The target is a YCII-related domain-containing protein from Xanthomonas.

Target sequence: MVYIITLTYRVAAQALSVHLQAHQQWLRAQLDAGLFLAAGPSDDGMGGIVLAHTTDRTALERAVAADPFVVHQLVDVSVQGFTPVVRAEGFLNG

Starting antibody Fv, numbered sequentially along each chain: VH: QVQLQESGPGLVKPSQTLSLTCSFSGFSLTNRYMGVGWIRQPSGKGLEWLAHIDYDDDKYYNPSLKSRLTISKDTSKNQVSLKITSVTAADTAVYFCARLRQMPSYFDSWGQGTLVTVSS VL: DIQMTQSTSSLSASVGDRVTITCRASQSVDNLVNWYQQKPGKAVKLLIYWAWFLQSGVPSRFSGSGSGTDYTLTISSLQQEDFATYFCQQGNYSSSTFGQGTKLEIK

Co-folded model of the target and the binder:
């Protein structure tokens, strides 16, 4: 299943900035582990979006809960899953 | 589409105050994580950050120039202004405004720049 | 005060070359490093932010790398339109510092 994870900032940039390095390290670790397919800032600047692929929603929720922005209560989190029944050639190579 | 345009006097005499305006479209400073900054470039030299202002009217200045700089915004007009007091020939430069994204901090859209010459 | 140093002011290369441009921070900057391209008569263009994130619309031949104090912009196969001046920049929510620039010239 593919998951769309939306992180919405709830605090001022100064408070978020304290945790930026740890957040980037967390993001890199989940990309390297293959859990996250893509991530980036939302175009409105109000947060970030992560695309993930897994069969284990509980493991995904644990990984998201380990985000320093989540740990320090700096963001709201939304997680929505879908099955990609229509997809471009090469998406998820399998 | 995000666009920024600088306007300024072109020519300023030494000891006067230089006033610059950035007019922008495609975004507004009602977004908590956006701002506008000013960067200058003397002829043949590098880029020097001067100041930036965010949604919350928080203002940040280059420490070496802070005593001479005032940044302000008019959110309803989509304008940000910069004043530089007591100008000298060292203030001759191209002046850019740019949209600041605050998370993380970077300038993702720039104006074309306006030349200001300080000449007696 | 954080200083950003681009030790090479000018670099000559040919179309098709792999080019690296380096930038050193005076202290660790936690990957808060951005890269910009400037061409005469054109607006300054963001290429890379947060050390290695590619800005939307920037060709994939551009990439960023580095950590701590040492950061690199790489152009994997130089194109004619890539001859420009490149600046690194460190910034957090309250401050910004640019490197001196590296001019990339045709050989």
């Amino acid at each position: 299943m593919v998951y769309i994870i939306t992180l919405t900032y709830r605090v001022a940039a100064q408070a978020l900035s304290v945790h930026l390095q740890a957040h980037q390290q967390w993001l890199r670790a989940q990309l390297d582990a293959g859990l996250f397919l893509a991530a980036g800032p939302s175009d409105d600047g109000m947060g970030g979006i992560v695309l993930a692929h897994t069969t284990d929603r509980t493991a995904l929720e644990r990984a998201v809960a380990a985000d320093p922005f989540v740990v320090h209560q700096l963001v709201d989190v939304s997680v929505q899953g879908f099955t990609p029944v229509v997809r471009a050639e090469g998406f998820l190579n399998g | 589409q995000v666009q920024l345009q600088e306007s300024g006097p072109g020519l300023v005499k030494p000891s006067q105050t230089l006033s610059l305006t950035c007019s922008f479209s495609g975004f507004s400073l009602t977004n908590r994580y956006m701002g506008v900054g000013w960067i200058r470039q003397p002829s043949g030299k590098g880029l020097e950050w001067l100041a930036h202002i965010d949604y919350d009217d928080d203002k940040y200045y280059n420490p070496s120039l802070k005593s001479r700089l005032t940044i302000s915004k008019d959110t309803s007009k989509n304008q940000v202004s910069l004043k530089i007091t007591s100008v000298t020939a060292a203030d001759t430069a191209v002046y850019f405004c740019a949209r600041l994204r605050q998370m993380p901090s970077y300038f993702d859209s720039w104006g074309q720049g306006t030349l200001v010459t300080v000449s007696s | 005060d954080i200083q950003m140093t681009q030790s090479t002011s000018s670099l000559s290369a040919s179309v098709g070359d792999r080019v690296t441009i380096t930038c050193r921070a005076s202290q660790s900057v936690d990957n808060l490093v951005n890269w910009y391209q400037q061409k005469p008569g054109k607006a300054v263009k963001l290429l890379i932010y947060w050390a290695w994130f590619l800005q939307s619309g920037v060709p994939s031949r551009f990439s960023g790398s580095g950590s701590g104090t040492d950061y690199t912009l790489t152009i994997s196969s130089l194109q004619q339109e890539d001859f420009a001046t490149y600046f690194c920049q460190q910034g957090n929510y309250s401050s910004s510092t640019f490197g001196q620039g590296t001019k990339l010239e045709i050989k």

All structures and binding outcomes here are predictions, and none comes from measurement.

## Trial 1

Heavy-chain R32Q+Y33I with light-chain W52T brings a large predicted loss in target engagement. In the starting design, which remains the baseline, heavy-chain Tyr33 in CDR-H1 lies against target Tyr9, Ala13, Leu16, Gly45 and Met46 and hydrogen-bonds to the Val11 backbone. Light-chain Trp52 in CDR-L2 covers target Gln24 and Arg28, whereas heavy-chain Arg32 only grazes the surface. The variant cannot be placed reliably, plausibly because two aromatic contacts go at once.

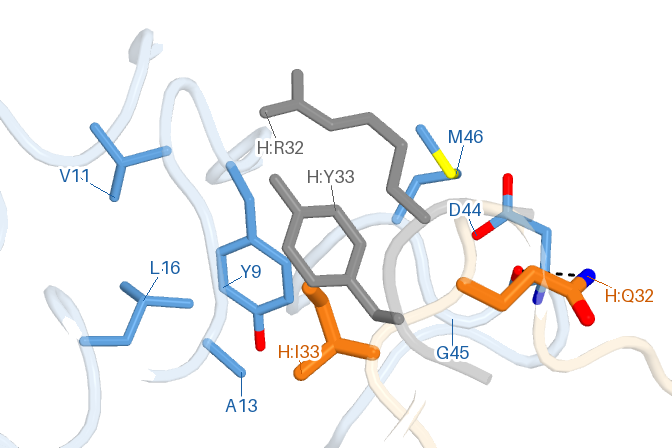
Heavy-chain R32Q+Y33I near target Tyr9, Val11, Leu16 and Met46, with old side chains gray, new ones orange and target residues blue. Throughout, dashed lines are the polar contacts of just the one model drawn; the description keeps to bonds found in a majority of the models.

## Trial 2

Relative to the baseline, heavy-chain R101K+P104M with light-chain D30Q is predicted to bind far worse. Beforehand, heavy-chain Arg101 in CDR-H3 hydrogen-bonds to the target Ser42 backbone, heavy-chain Pro104 brushes target Leu20, and light-chain Asp30 in CDR-L1 hydrogen-bonds to target Gln21. Removing proline may loosen the loop while both polar groups shift, but there is no dependable pose to check this against.

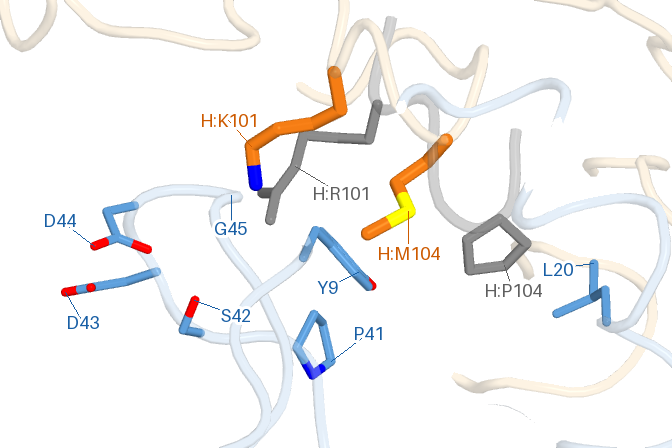
Heavy-chain R101K+P104M with target Leu20, Pro41 and Ser42.

## Trial 3

Against the target, heavy-chain M34H+R101Q+M103D makes for a far worse predicted binder. Heavy-chain Met103 originally rests among target Tyr9, Ala13, Leu16 and Leu20, a largely nonpolar patch where burying aspartate should be costly. The other mutations disturb the bond to target Ser42 and a marginal contact with target Asp44, so the lack of a settled pose cannot be assigned to one change.

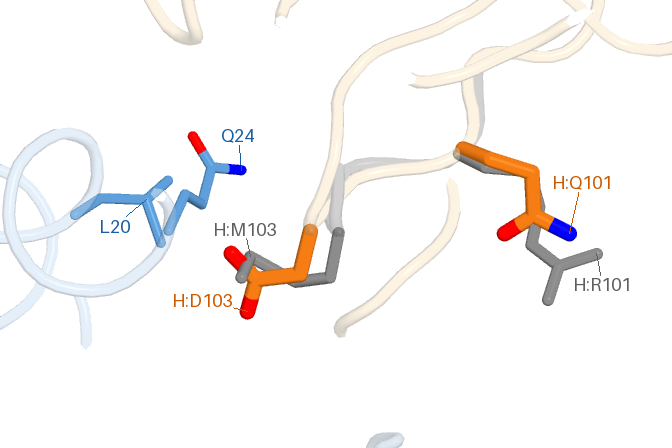
Heavy-chain R101Q+M103D with target Leu20 and Gln24, the old binder overlaid on the new pose.

## Trial 4

The computed outcome of light-chain W50T is a large loss of engagement. This CDR-L2 tryptophan lies along a target helix at Leu20, His23 and Gln24, and its backbone hydrogen-bonds to that glutamine. Threonine alone is enough to leave the pose uncertain, suggesting that a short, branched side chain cannot replace the broad indole surface.

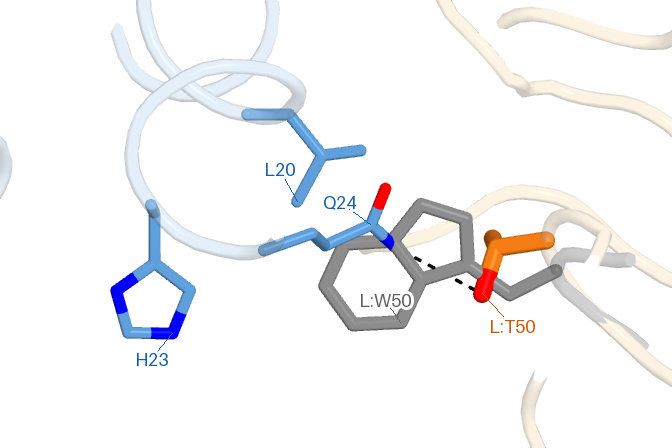
Light-chain W50T with target Leu20, His23 and Gln24.

## Trial 5

Compared with the baseline, heavy-chain Y33E with light-chain W52E is expected to bind far worse. Both rings become carboxylates, one where the target offers nonpolar Ala13, Leu16 and Met46, the other beside target Arg28. No reliable complex emerges, so any attraction to that arginine appears insufficient to repay the lost packing.

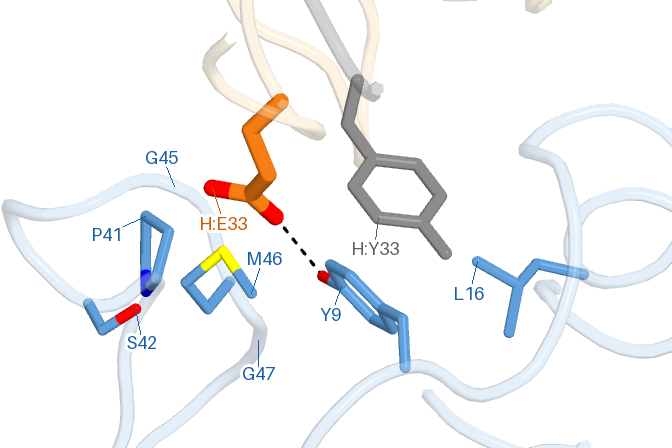
Heavy-chain Y33E with target Tyr9, Leu16 and Met46.

## Trial 6

Heavy-chain Y33V+R101T makes for a much poorer binder in the prediction. Valine is hydrophobic but lacks tyrosine's reach and the hydroxyl that can bond to target Val11. Threonine is probably too short to replace arginine at target Ser42. The pose is again unresolved, and the starting design stays the baseline.

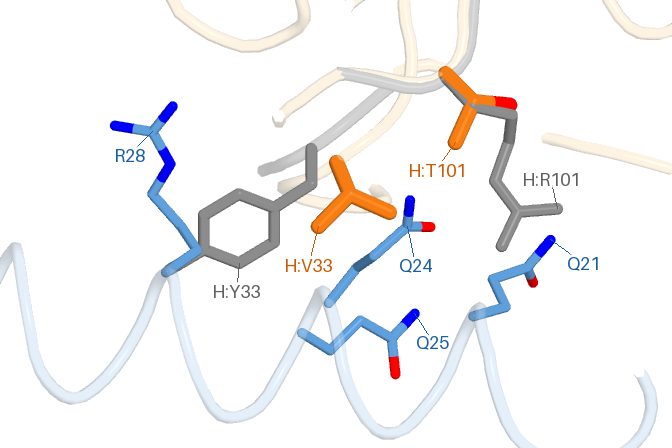
Heavy-chain Y33V+R101T with target Gln21, Gln24, Gln25 and Arg28, the old binder overlaid on the new pose.

## Trial 7

For target engagement, the predicted outcome of heavy-chain M103V is a large improvement, and this variant becomes the baseline. Valine keeps methionine's contacts with target Tyr9, Ala13 and Leu16 but gives up Leu20. Elsewhere, heavy-chain Asp58 gains a hydrogen bond to target Gln14, while the bond to target Ser42 and the packing against target Gly45 disappear. A compact hydrophobic residue may fit this patch with less loss of conformational freedom than flexible methionine.

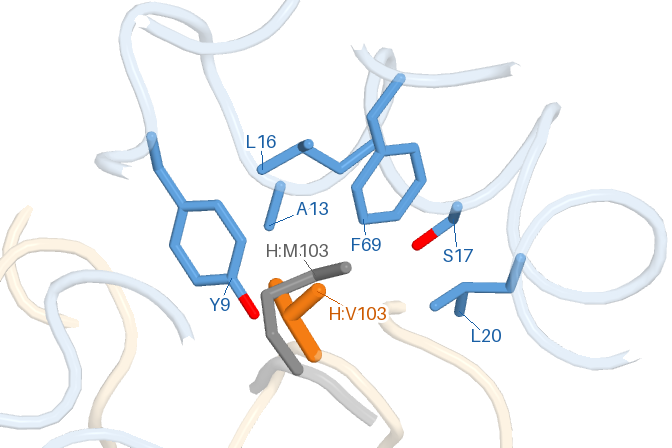
Heavy-chain M103V with target Tyr9, Ala13, Leu16 and Leu20.

## Trial 8

Relative to the new baseline, light-chain W52E is predicted to bind far worse. The tryptophan now spans target Gln24, Arg28 and Leu31, and glutamate exchanges that packing for a salt bridge with Arg28. Hydrogen bonds to target Gln14 and Gln21 also vanish, although the one to Ser42 returns. An ion pair competing with water seems a poor substitute for a ring covering the helix.

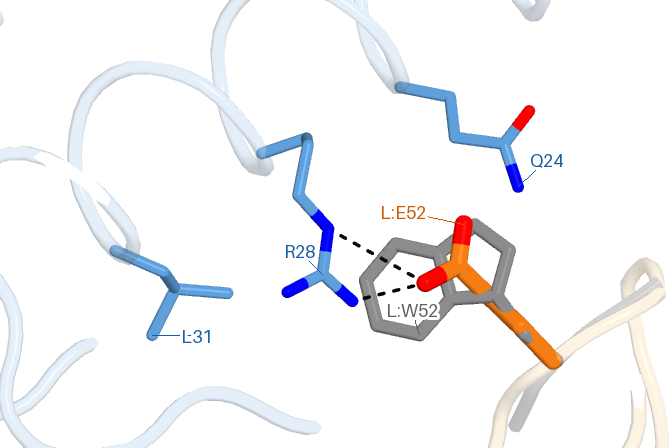
Light-chain W52E with target Gln24, Arg28 and Leu31.

## Trial 9

Light-chain W52Q makes for a far weaker modelled binder. Glutamine only skims target Gln24 and Arg28 and misses Leu31, and contacts gained elsewhere with target Leu20 and Pro41 do not compensate. Since a neutral replacement also fares badly, the likelier problem at this position is lost aromatic surface rather than added charge.

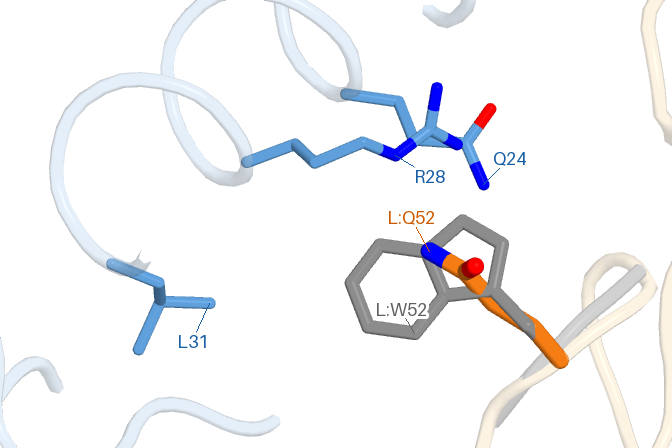
Light-chain W52Q with target Gln24, Arg28 and Leu31.

## Trial 10

Heavy-chain Y106R with light-chain N92S improves predicted engagement, and both mutations are carried forward. Neither original residue touches the target consistently. The new CDR-H3 arginine just reaches target Pro41, the CDR-L3 serine makes no lasting contact, and heavy-chain Gln102 gains packing against target Ala13. An indirect adjustment of the loops is possible, but these contacts do not establish the cause.

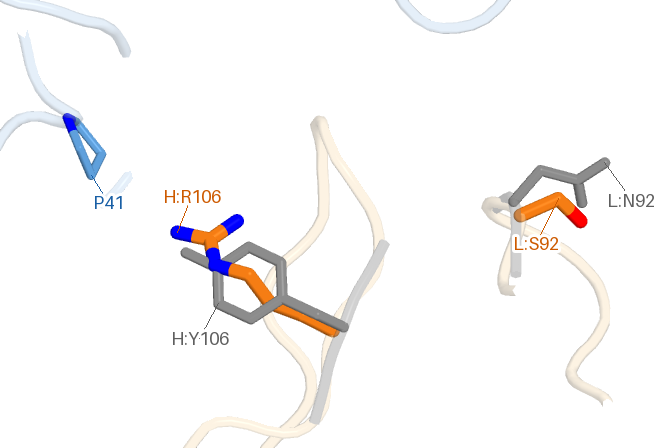
Heavy-chain Y106R and light-chain N92S with target Pro41.

## Trial 11

Compared with this baseline, heavy-chain P104G with light-chain W50Y is expected to bind far worse. Both original residues meet target Leu20, the proline only lightly, and the tryptophan also engages target Gln24. The variant has no trustworthy pose. Glycine may make CDR-H3 too mobile, or tyrosine may cover too little of the helix, and the trial cannot separate these effects.

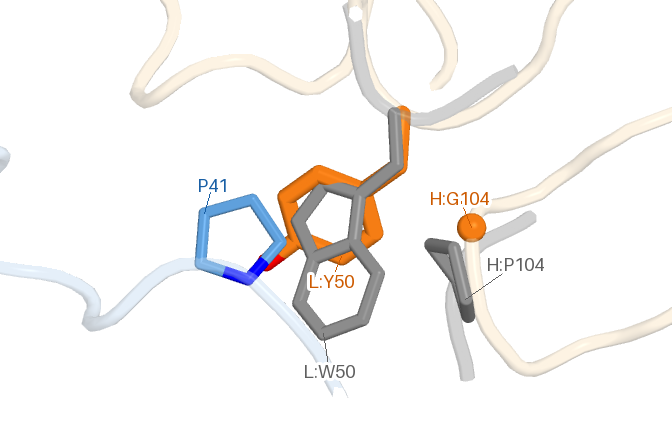
Heavy-chain P104G and light-chain W50Y with target Pro41, the old binder overlaid on the new pose.

## Trial 12

Against the target, light-chain Y49W+W52M makes for a far worse predicted binder. The larger framework ring at position 49 firms up a glancing contact with target Pro41. Methionine retains target Gln24 and Arg28 but loses Leu31, light-chain Phe53 moves from target Leu27 to Gln24, and the heavy-chain Val103 backbone loses a hydrogen bond to target Tyr9. The result fits a preference for tryptophan at light-chain position 52, although either mutation could contribute.

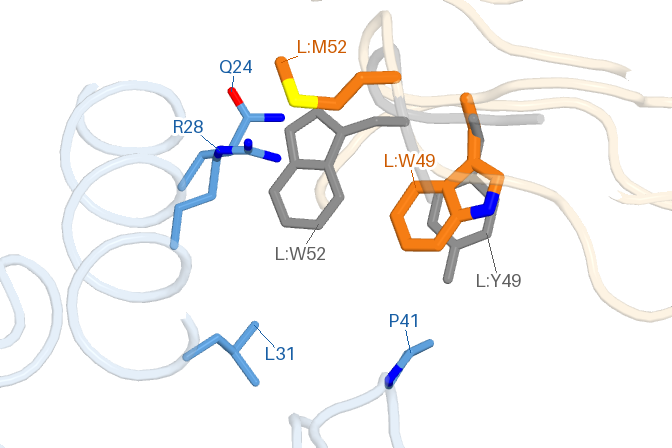
Light-chain Y49W+W52M with target Gln24, Arg28, Leu31 and Pro41.

## Trial 13

The computed outcome of heavy-chain Y55D+Y60F with light-chain V33L is improved engagement, and all three enter the baseline. Of the replaced residues, only heavy-chain Tyr60 in CDR-H2 contacts the target steadily, through a hydrogen bond to Gln14 that phenylalanine cannot make. Heavy-chain Arg32 now meets target Met46 and light-chain Tyr93 meets target Ala13, while heavy-chain Asn31 loses its bond to the target Asp44 backbone. None of the new side chains makes a stable contact, so the benefit is presumably indirect.

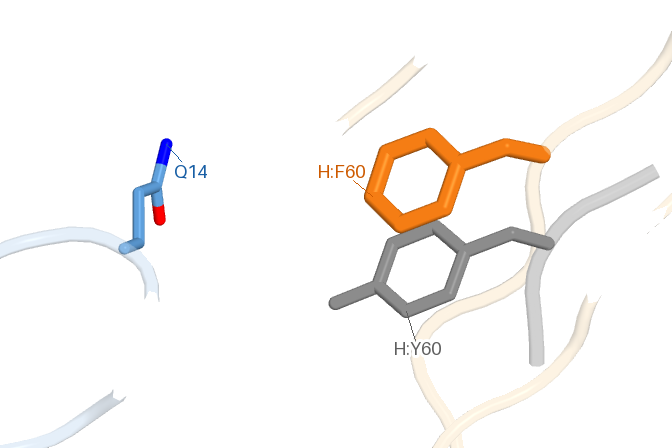
Heavy-chain Y60F with target Gln14.

## Trial 14

Relative to the baseline, heavy-chain Y33F with light-chain D30S is predicted to bind worse. Phenylalanine preserves the ring's packing but loses the hydrogen bond to the target Val11 backbone, which heavy-chain Arg32 takes up. Serine still touches target Gln21 but no longer bonds to it. With packing retained, the result suggests that one or both original hydrogen bonds matter.

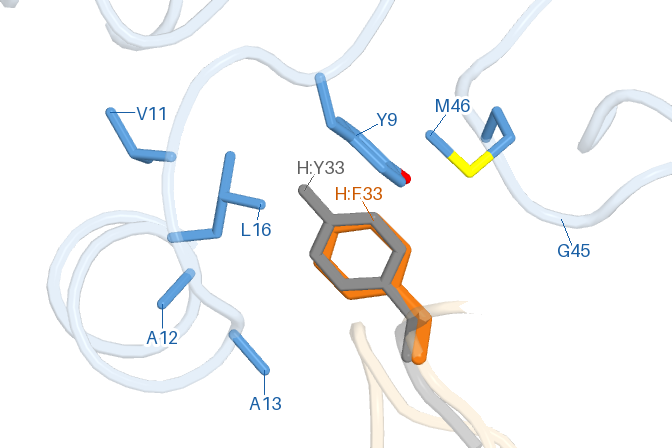
Heavy-chain Y33F with target Tyr9, Val11, Ala13, Leu16 and Met46.

## Trial 15

Light-chain W50Q makes for a worse modelled binder. Glutamine keeps the contacts with target Gln24 and hydrogen-bonds to the target Leu20 backbone, but surrenders the indole's packing against Leu20 and His23. Light-chain Leu32 picks up target Leu20, while light-chain Asp30 loses its bond to target Gln21. Polar bonding seems to replace the ring only in part. The penalty is milder than with threonine, though the baselines differ.

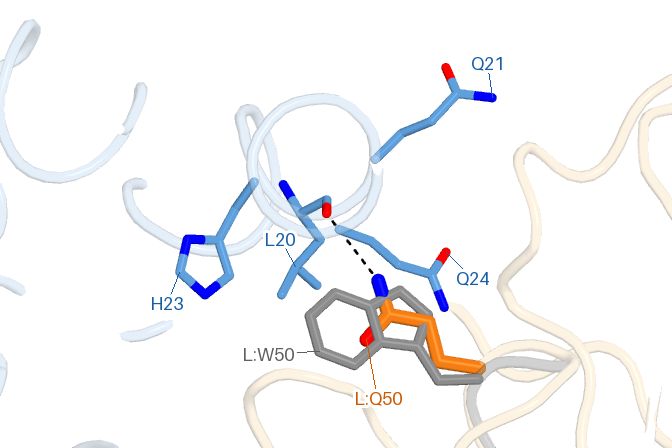
Light-chain W50Q with target Leu20, Gln21, His23 and Gln24.

## Trial 16

Heavy-chain Y33I+Q102I with light-chain F53R brings a large predicted loss of engagement. The mutations remove the tyrosine that both packs and hydrogen-bonds, alter the glutamine beside target Ala13, and put a charge where phenylalanine meets target Leu27. Losing the two rings is a plausible cause, but the pose is too uncertain to define new contacts.

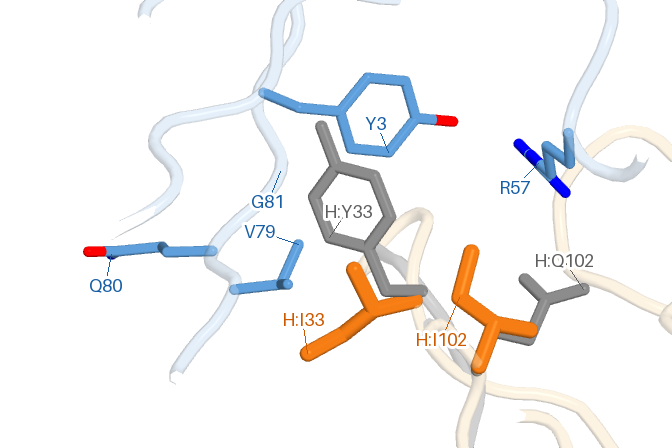
Heavy-chain Y33I+Q102I with target Tyr3, Arg57, Val79 and Gln80, the old binder overlaid on the new pose.

## The final design and the target's preferences

The variant from trial 13 ranks highest and is predicted to bind far better than the start. It carries heavy-chain Y55D+Y60F+M103V+Y106R and light-chain V33L+N92S.

Final sequence: VH: QVQLQESGPGLVKPSQTLSLTCSFSGFSLTNRYMGVGWIRQPSGKGLEWLAHIDDDDDKFYNPSLKSRLTISKDTSKNQVSLKITSVTAADTAVYFCARLRQVPSRFDSWGQGTLVTVSS VL: DIQMTQSTSSLSASVGDRVTITCRASQSVDNLLNWYQQKPGKAVKLLIYWAWFLQSGVPSRFSGSGSGTDYTLTISSLQQEDFATYFCQQGSYSSSTFGQGTKLEIK

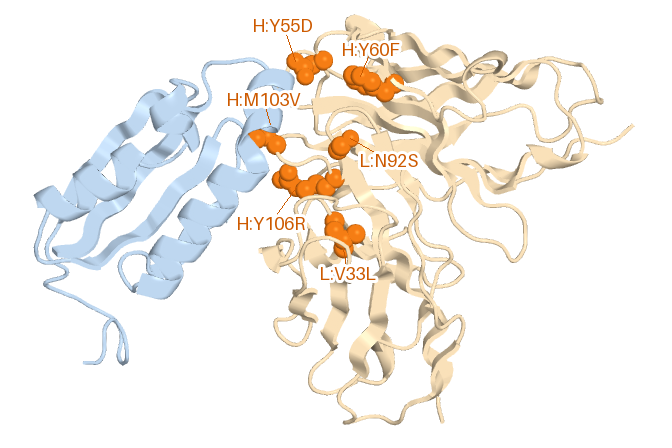
The final complex, with the target pale blue, the binder pale orange and side chains that differ from the start as orange spheres.

At the target patch formed by Tyr9, Ala13 and Leu16, the predictions favor a compact hydrophobic residue, valine, at heavy-chain position 103. Beside it they favor heavy-chain Tyr33, which combines ring packing with a hydrogen bond to the target Val11 backbone. Valine is the only gain isolated by a single mutation, as the other retained changes come in groups and make little direct contact.

Along the target's helical surface from Leu20 to Leu31, the predictions favor broad aromatic side chains: light-chain Trp50 and Trp52 and, on less direct evidence, Phe53. Light-chain Asp30 and Asn31 supply short polar partners for target Gln21 and Gln24.

The predictions disfavor replacing either tryptophan with a smaller or polar residue, even one that gains a salt bridge or hydrogen bond. More tentatively, because the evidence comes from combined mutations, they argue against placing charges on the nonpolar patches or replacing heavy-chain Tyr33, Arg101 or Pro104.